# Side-chain substitutions in a minibinder against a protein adenylyltransferase

The target is a protein adenylyltransferase, or possibly one domain of it. Its binding site combines a helix bearing both hydrophobic and charged side chains, a neighbouring strand whose backbone is open to hydrogen bonding, and the surrounding loops.

Target sequence: MADAAEEQALSRARILARLRAHRQTLAEEFSVAELALFGSVARGEPEAGSDIDLMVVLSRPLGWDIVLLRDYLESLLGAPVDLVVRGGMERRPALWDRVSRELVYV

Starting minibinder, 73 residues: PLEYKATAIQEGNNYIVFFKSKKGNSVFIQARFEGDRVILEGVERKGKSSDEFEQLFDLAREFLEEKAREAAQ

Here is the predicted structure of the unmutated complex.
Amino acid sequence: MADAAEEQALSRARILARLRAHRQTLAEEFSVAELALFGSVARGEPEAGSDIDLMVVLSRPLGWDIVLLRDYLESLLGAPVDLVVRGGMERRPALWDRVSRELVYV
Amino acid sequence: PLEYKATAIQEGNNYIVFFKSKKGNSVFIQARFEGDRVILEGVERKGKSSDEFEQLFDLAREFLEEKAREAAQ
């Protein structure tokens, strides 16, 4: 039986509300300028146990500290997070073409 | 020691690396270099073993840092 709190954390509306509530911390502590959902959650098609796919624009590069941002987001959302910087997506044109059509900005 | 396979795709100062253990845990990292510094642009994991993820991530980190130093010369 899946944990009810975990299942609720994957809801798109809940995920967006949680991220928006912490947007100031993301900007100030992690240099997040923009943040967007993509993938199954953005499309409203999440499955239980799915990773949450997030694209980020950073106001300054974080180097290896981007792992701290990913950890923070996983703790905040209660689910695994795949985190990709927009510039990195744009360097993969097939990925960017698909993802840019489904972005849901926080 | 951890048994793993590694794949890397390089285009100039940009790397995509994929490290996978024999048990099927994996890490995918997209990175670029600024001088001798590694800038991560994506981190994804598959599998449930936190211990193996940490080991695979450390191996990927060592690989990328070596490549950044080589590129900076």

At the outset, strand 4 of the binder pairs with the backbone of target Leu83 and Val85, while side chains from that strand and from binder helix 1 gather around target Trp64. All structures and outcomes here are computational predictions, not experimental measurements. Each design is made from, and compared with, the best one so far, called the reference.

## 1. E41W

With E41W, the modelled interaction gets weaker than in the starting design. On binder strand 4, Glu41 pairs with the backbone of target Val85, rests against Gly88 and forms a salt bridge with Arg91. Tryptophan removes the charge and adds bulk, either of which could be responsible, but the variant cannot be placed reliably on the target.

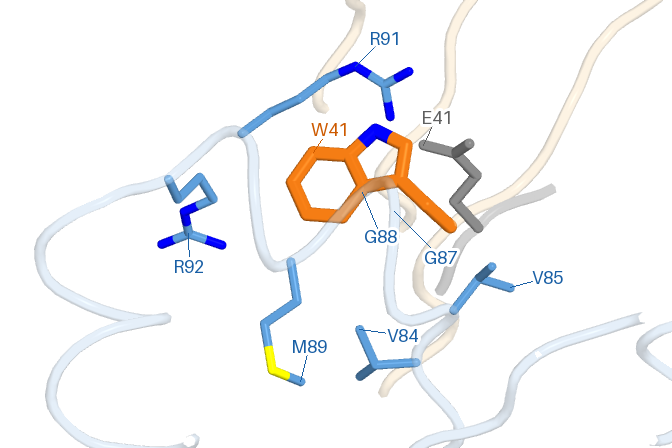
E41W near target Val85, Gly88 and Arg91, with the old side chain in gray, the new one in orange and target residues in blue. The close-ups each come from a single predicted structure, whose polar contacts are dashed; a bond that most other predictions lack is treated as absent in the text.

## 2. E44Y

The E44Y design ranks worse. Binder Glu44, on strand 4, lies against target Asp82, so removing its negative charge might be expected to relieve repulsion. The tyrosine variant has no dependable modelled arrangement, however, and the contacts leave the result unexplained.

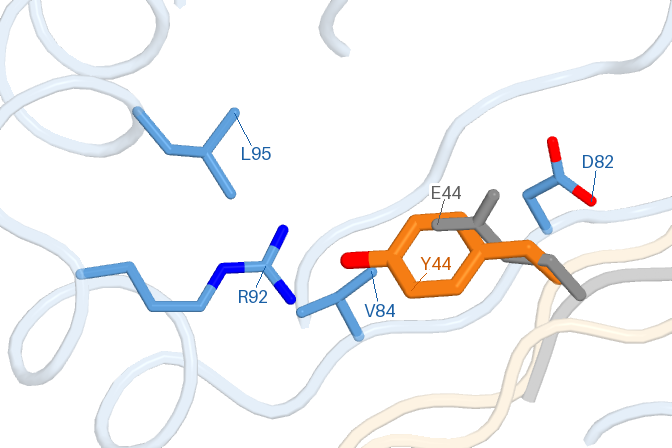
E44Y beside target Asp82 and Val84.

## 3. E54H

E54H is favored by the calculation and becomes the reference. On binder helix 1, Glu54 has no lasting contact with the target, whereas histidine hydrogen-bonds to target Asp71. The likely benefit is that a hydrogen-bond donor now faces this carboxylate in place of another acid.

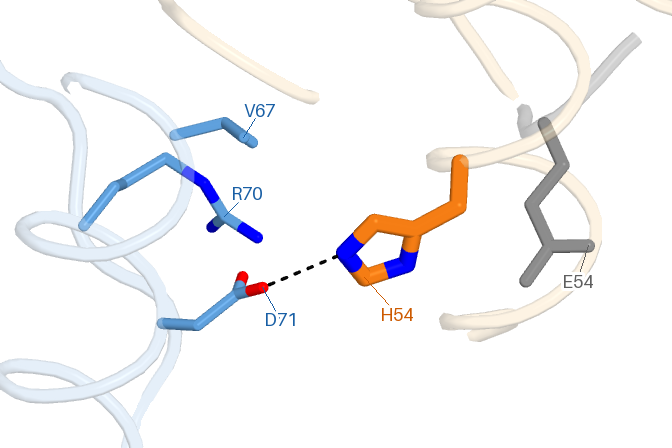
E54H with target Val67, Arg70 and Asp71.

## 4. V43D

V43D makes the modelled interaction far weaker. Binder Val43 touches target Arg70 and pairs with the backbone of Leu83. Valine suits a strand, while aspartate is a poor strand former and is costly to shield from water. Both properties may contribute, although the variant's position is too uncertain to tell.

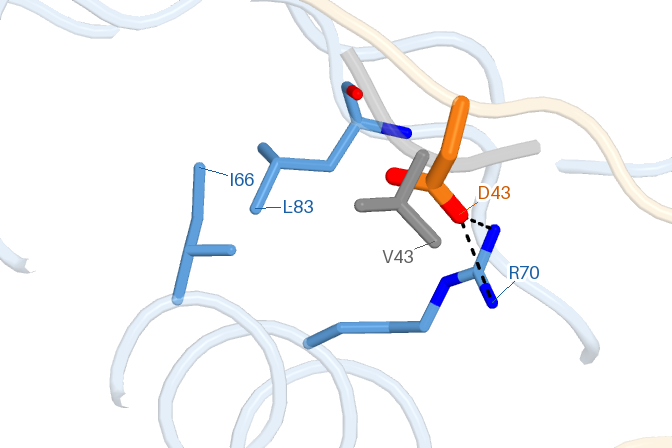
V43D among target Ile66, Arg70 and Leu83.

## 5. L40R

The calculation strongly disfavors L40R. Leu40, on binder strand 4, nestles against target Trp64 and Ile66. No convincing complex emerges with arginine, probably because a long, charged side chain is a poor match for this hydrophobic patch.

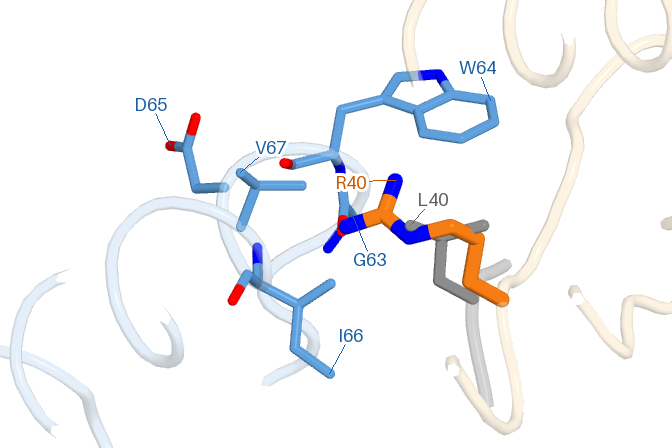
L40R next to target Trp64 and Ile66.

## 6. Q30M

Q30M leaves the ranking essentially unchanged and is not kept. On binder strand 3, Gln30 hydrogen-bonds to target Arg92 and the backbone of Gly88. Methionine gives up those bonds but lies against target Val84, Gly88, Arg92 and Leu95. The broader packing appears to offset the lost polar contacts.

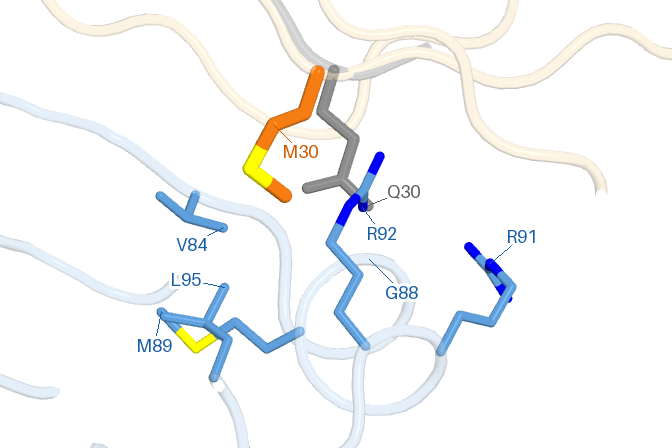
Q30M with target Val84, Gly88, Arg92 and Leu95.

## 7. R45K

R45K ranks worse than the reference. Arg45, on binder strand 4, forms a salt bridge with target Glu74 and a backbone hydrogen bond to Asp82, while lying against the like-charged Arg70. Lysine retains both the salt bridge and the unfavorable neighbour but loses the bond to Asp82. That loss may outweigh a new hydrogen bond from binder Glu41 to the backbone of target Gly88.

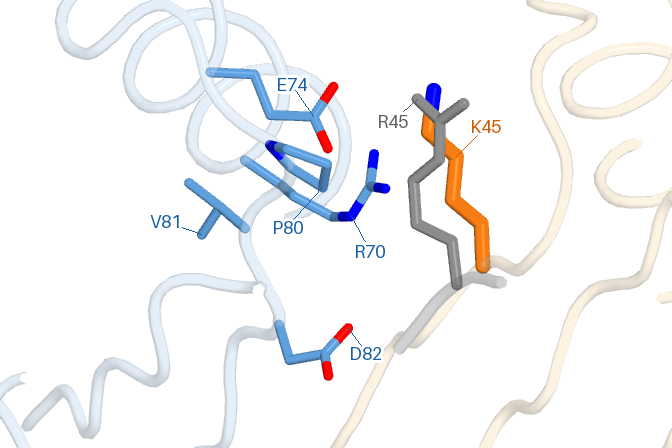
R45K near target Arg70, Glu74 and Asp82.

## 8. R45F

With R45F, the modelled interaction gets stronger, and the substitution joins E54H in the reference. Phenylalanine gives up the salt bridge to target Glu74 and the bond to Asp82, but ends the repulsion with Arg70. It settles against target Ile66, Arg70 and Leu83 and pairs with the Leu83 backbone.

The binder also shifts. Its Val43 now pairs with target Val85, its Glu44 meets Val84, and its Ile29 reaches Trp64. Meanwhile, binder Gln30 loses its hydrogen bonds and binder Leu40 leaves target Ile66. The gain plausibly reflects both the nonpolar packing and the altered strand pairing.

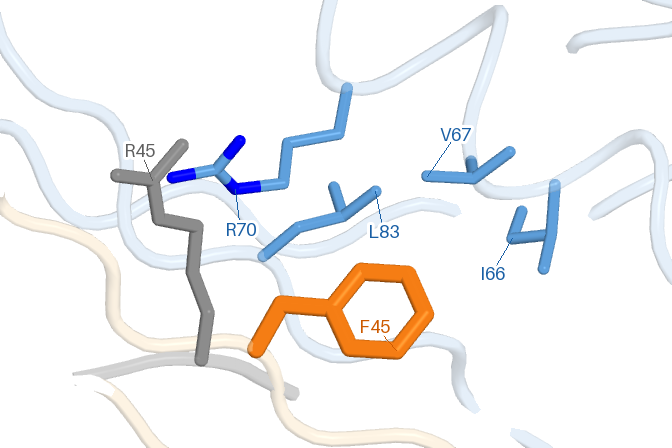
R45F with target Ile66, Val67, Arg70 and Leu83, the old binder superimposed on the new pose.

## 9. R61W

The R61W design ranks far worse. Arg61, on binder helix 1, lies against target Trp64, and arginine is generally well suited to the face of an aromatic ring. A rigid tryptophan may not fit the same space, but there is no trustworthy placement of the variant to confirm this.

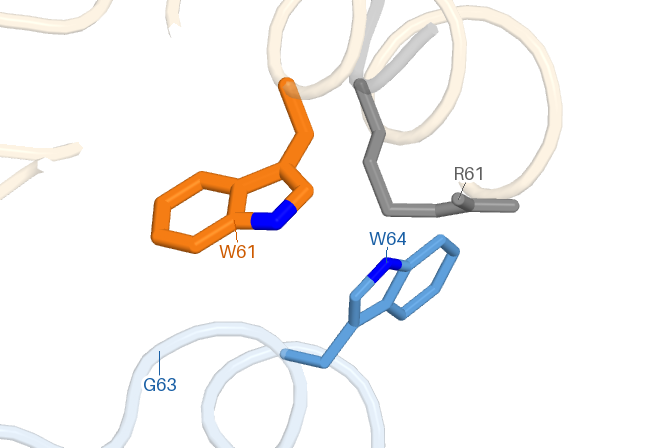
R61W beside target Gly63 and Trp64.

## 10. V38L

V38L is disfavored by the calculation. At this position on binder strand 4, both valine and leucine touch target Trp64, and binder Val43 even gains a contact with target Ile66. The contacts do not explain the decline; valine's greater preference for strands is one possibility.

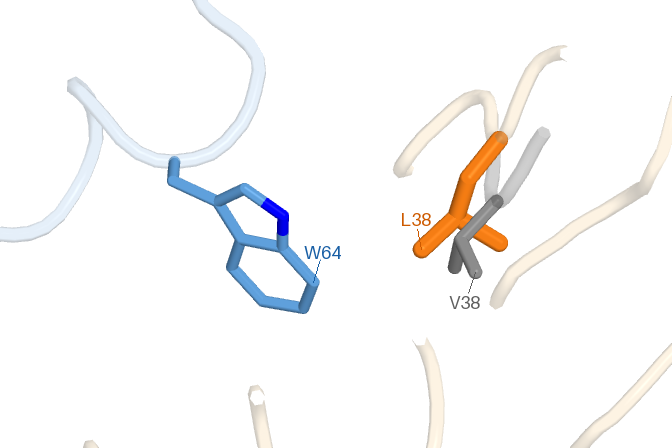
V38L next to target Trp64.

## 11. F45W

F45W greatly weakens the modelled interaction. Tryptophan retains contact with target Arg70 but loses phenylalanine's packing against Ile66 and Leu83, along with the backbone pairing to Leu83. Binder Phe28 gains contact with target Arg92, evidently without compensating. The larger ring seems unable to sit where phenylalanine does.

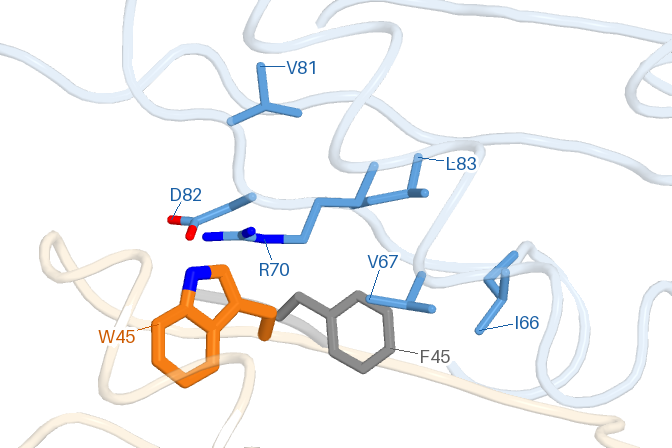
F45W among target Ile66, Arg70 and Leu83.

## 12. F53D

The design carrying F53D ranks worse. Phe53, on binder helix 1, leans on target Arg70, which aspartate only grazes despite its opposite charge. Elsewhere, binder Lys46 gains a salt bridge with target Asp82, and binder Phe45 and Phe57 reach target Val67 and Ile66, respectively. The packing lost at Arg70 may matter more than these additions.

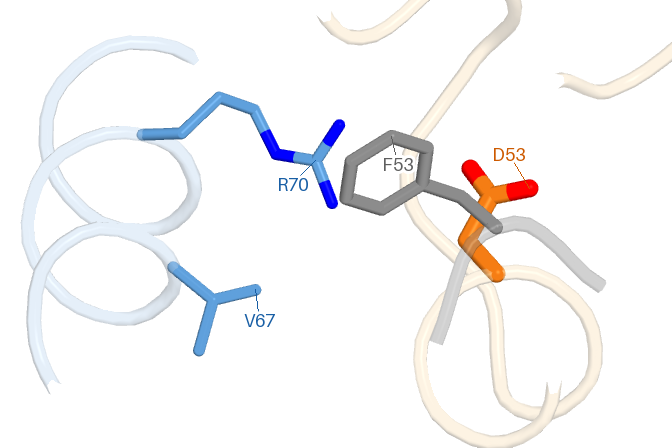
F53D near target Val67 and Arg70.

## 13. F53W

F53W is strongly disfavored by the calculation. Tryptophan still rests on target Arg70, but binder Val43 and Phe45 lose their backbone pairing with the target strand, and Phe45 leaves target Ile66. Binder Glu44 also approaches the like-charged target Asp82. New polar contacts from binder Gln30 and Lys46 do not make up the difference. Extra bulk here appears to pry the paired strands apart.

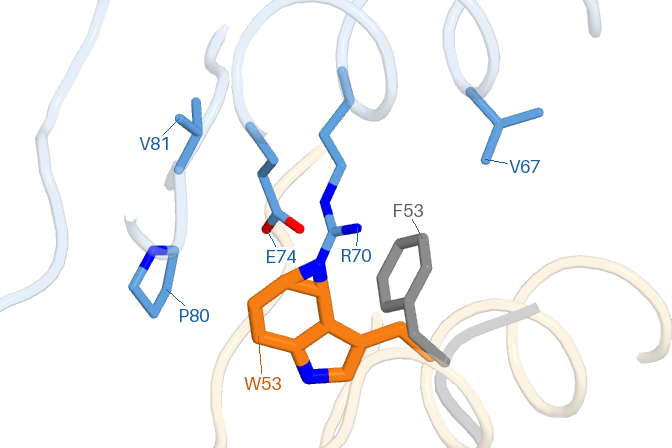
F53W with target Val67, Arg70 and Glu74.

## 14. F53I

With F53I, the modelled interaction gets far stronger, and this design becomes the reference. Isoleucine preserves the contact with target Arg70. Binder Val43 now reaches target Ile66, binder Phe45 reaches Val67, and binder Lys48 hydrogen-bonds to the backbone of target Gly49, although binder Ile29 leaves Trp64. Set beside aspartate, phenylalanine and tryptophan, isoleucine seems large enough to cover Arg70 yet compact enough to let its neighbours close in.

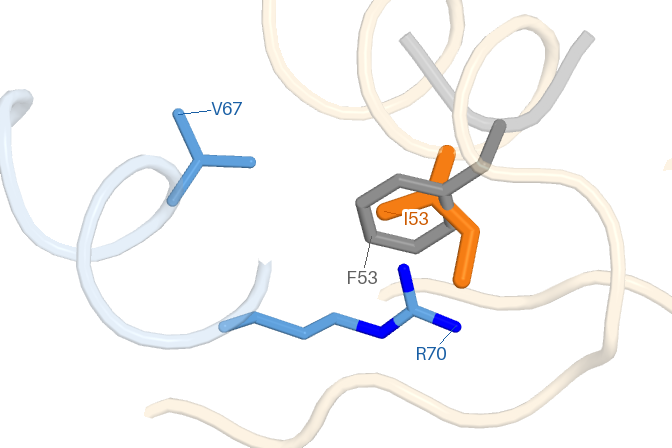
F53I near target Val67 and Arg70.

## 15. F57Y

F57Y ranks about level with the reference, which stays in place. Phe57, on binder helix 1, contacts target Trp64 and Val67. Tyrosine does the same and adds a hydrogen bond to the Trp64 backbone, while binder Ile29 regains contact with that residue. The new bond may only repay the cost of taking the hydroxyl out of water.

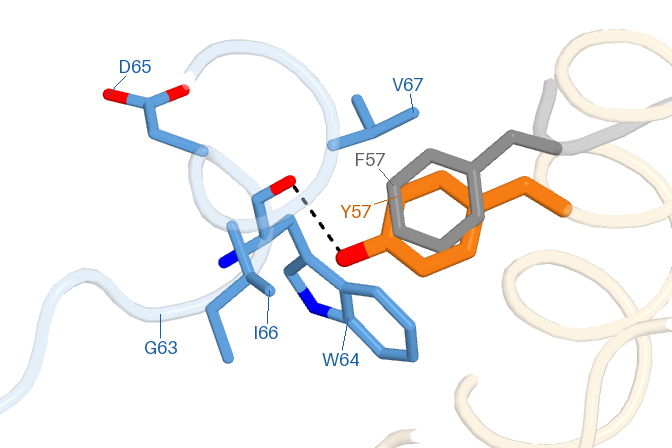
F57Y beside target Trp64 and Val67.

## 16. G47Y

G47Y ranks far worse. Gly47 sits in a binder loop, where its backbone hydrogen-bonds to target Arg70 and Asp82. Tyrosine bonds to target Arg70, Glu74 and the Val81 backbone and touches Pro80. However, binder Phe45 loses both its packing and its pairing with target Leu83, and binder Lys46 leaves Asp82. Making room for the ring apparently disrupts more valuable contacts along the strand.

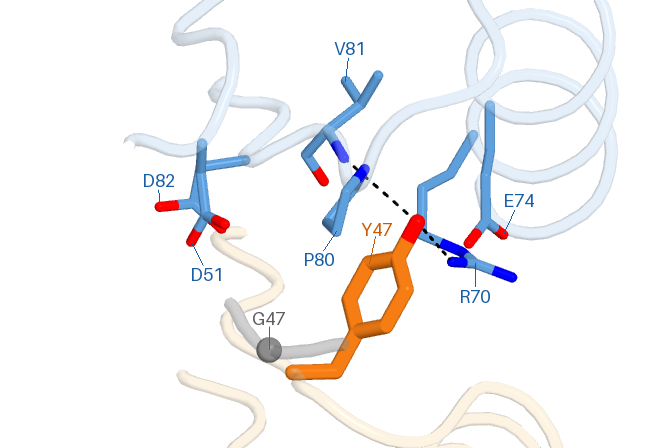
G47Y among target Arg70, Glu74, Pro80, Val81 and Asp82.

## 17. K48N

The calculation is nearly indifferent to K48N, which is not carried forward. In the binder loop, Lys48 forms a salt bridge with target Asp51, bonds to the Gly49 backbone and touches Pro80. Asparagine keeps only the Pro80 contact, suggesting that the polar links add little, perhaps because water competes for them.

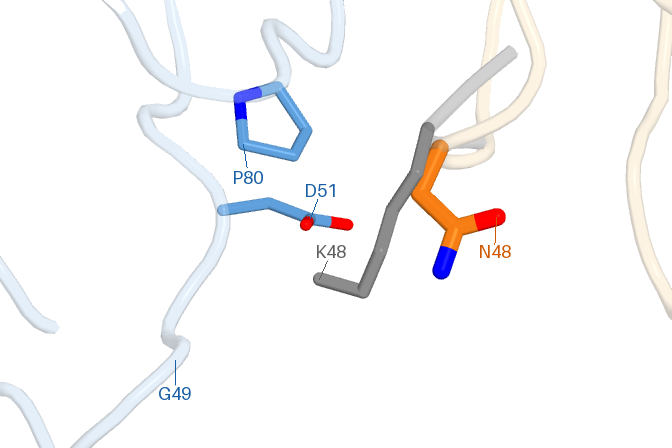
K48N with target Gly49, Asp51 and Pro80.

## 18. F57V

The modelled interaction gets weaker with F57V. Valine still touches target Trp64 and Val67, but binder Val38 loses contact with Trp64 as binder Ile29 gains it. Since tyrosine is tolerated here, an aromatic ring probably covers this surface better than a small branched side chain.

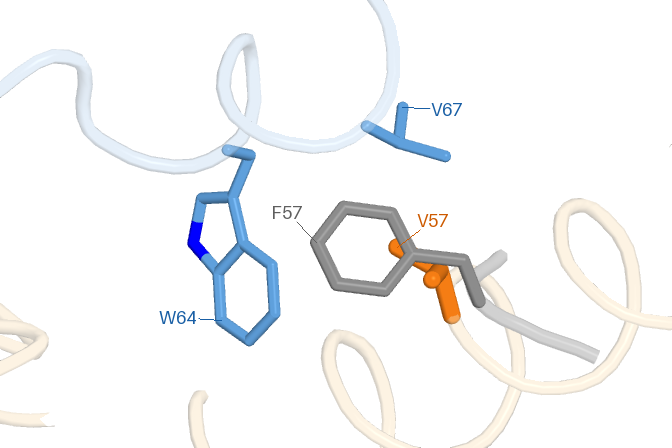
F57V beside target Trp64 and Val67.

## 19. R61D

R61D is heavily disfavored by the calculation. Aspartate, like arginine, touches target Trp64, so the contacts alone do not account for the difference. Together with R61W, the result suggests that arginine's flexible length and positive charge suit the electron-rich ring.

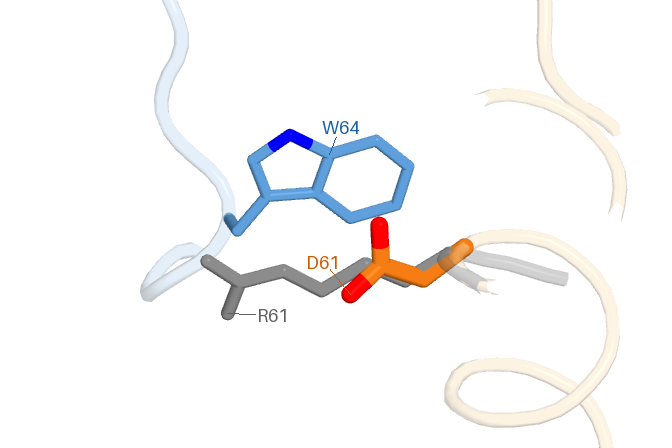
R61D next to target Trp64.

## The final design

The best of the series is design 14, which carries R45F/F53I/E54H. It ranks far better than the starting design, and its interface is predicted with confidence.

Final sequence: PLEYKATAIQEGNNYIVFFKSKKGNSVFIQARFEGDRVILEGVEFKGKSSDEIHQLFDLAREFLEEKAREAAQ

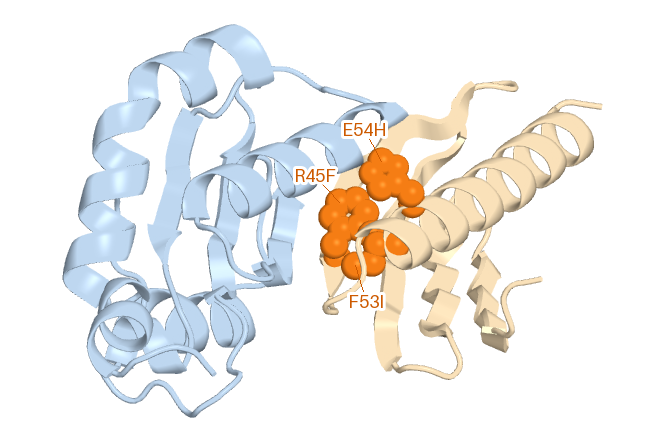
The final complex, with the target in pale blue, the binder in pale orange and the side chains of R45F/F53I/E54H as orange spheres.

## What this target wants from a binder

The predictions favor a binder strand that pairs with target Val85 and Leu83 through its Val43 and Phe45. Phenylalanine at binder position 45 also covers target Ile66, Val67 and Arg70, and ranks above arginine, lysine and tryptophan. In the following binder loop, glycine is preferred to tyrosine at 47, while 48 accepts lysine or asparagine.

Along the target helix, the calculation favors a compact hydrophobic residue at binder position 53, against Arg70, and a hydrogen-bonding histidine at 54, facing Asp71. Target Trp64 is best surrounded by binder Val38, Leu40, Arg61 and either phenylalanine or tyrosine at 57. Binder Leu64 and Glu65 also contact it but are not varied here.

The predictions argue against arginine at binder position 40, aspartate at 43, 53 or 61, and tryptophan at 41, 45, 53 or 61. Above all, they favor side chains that fill the available space while leaving the backbone pairing intact.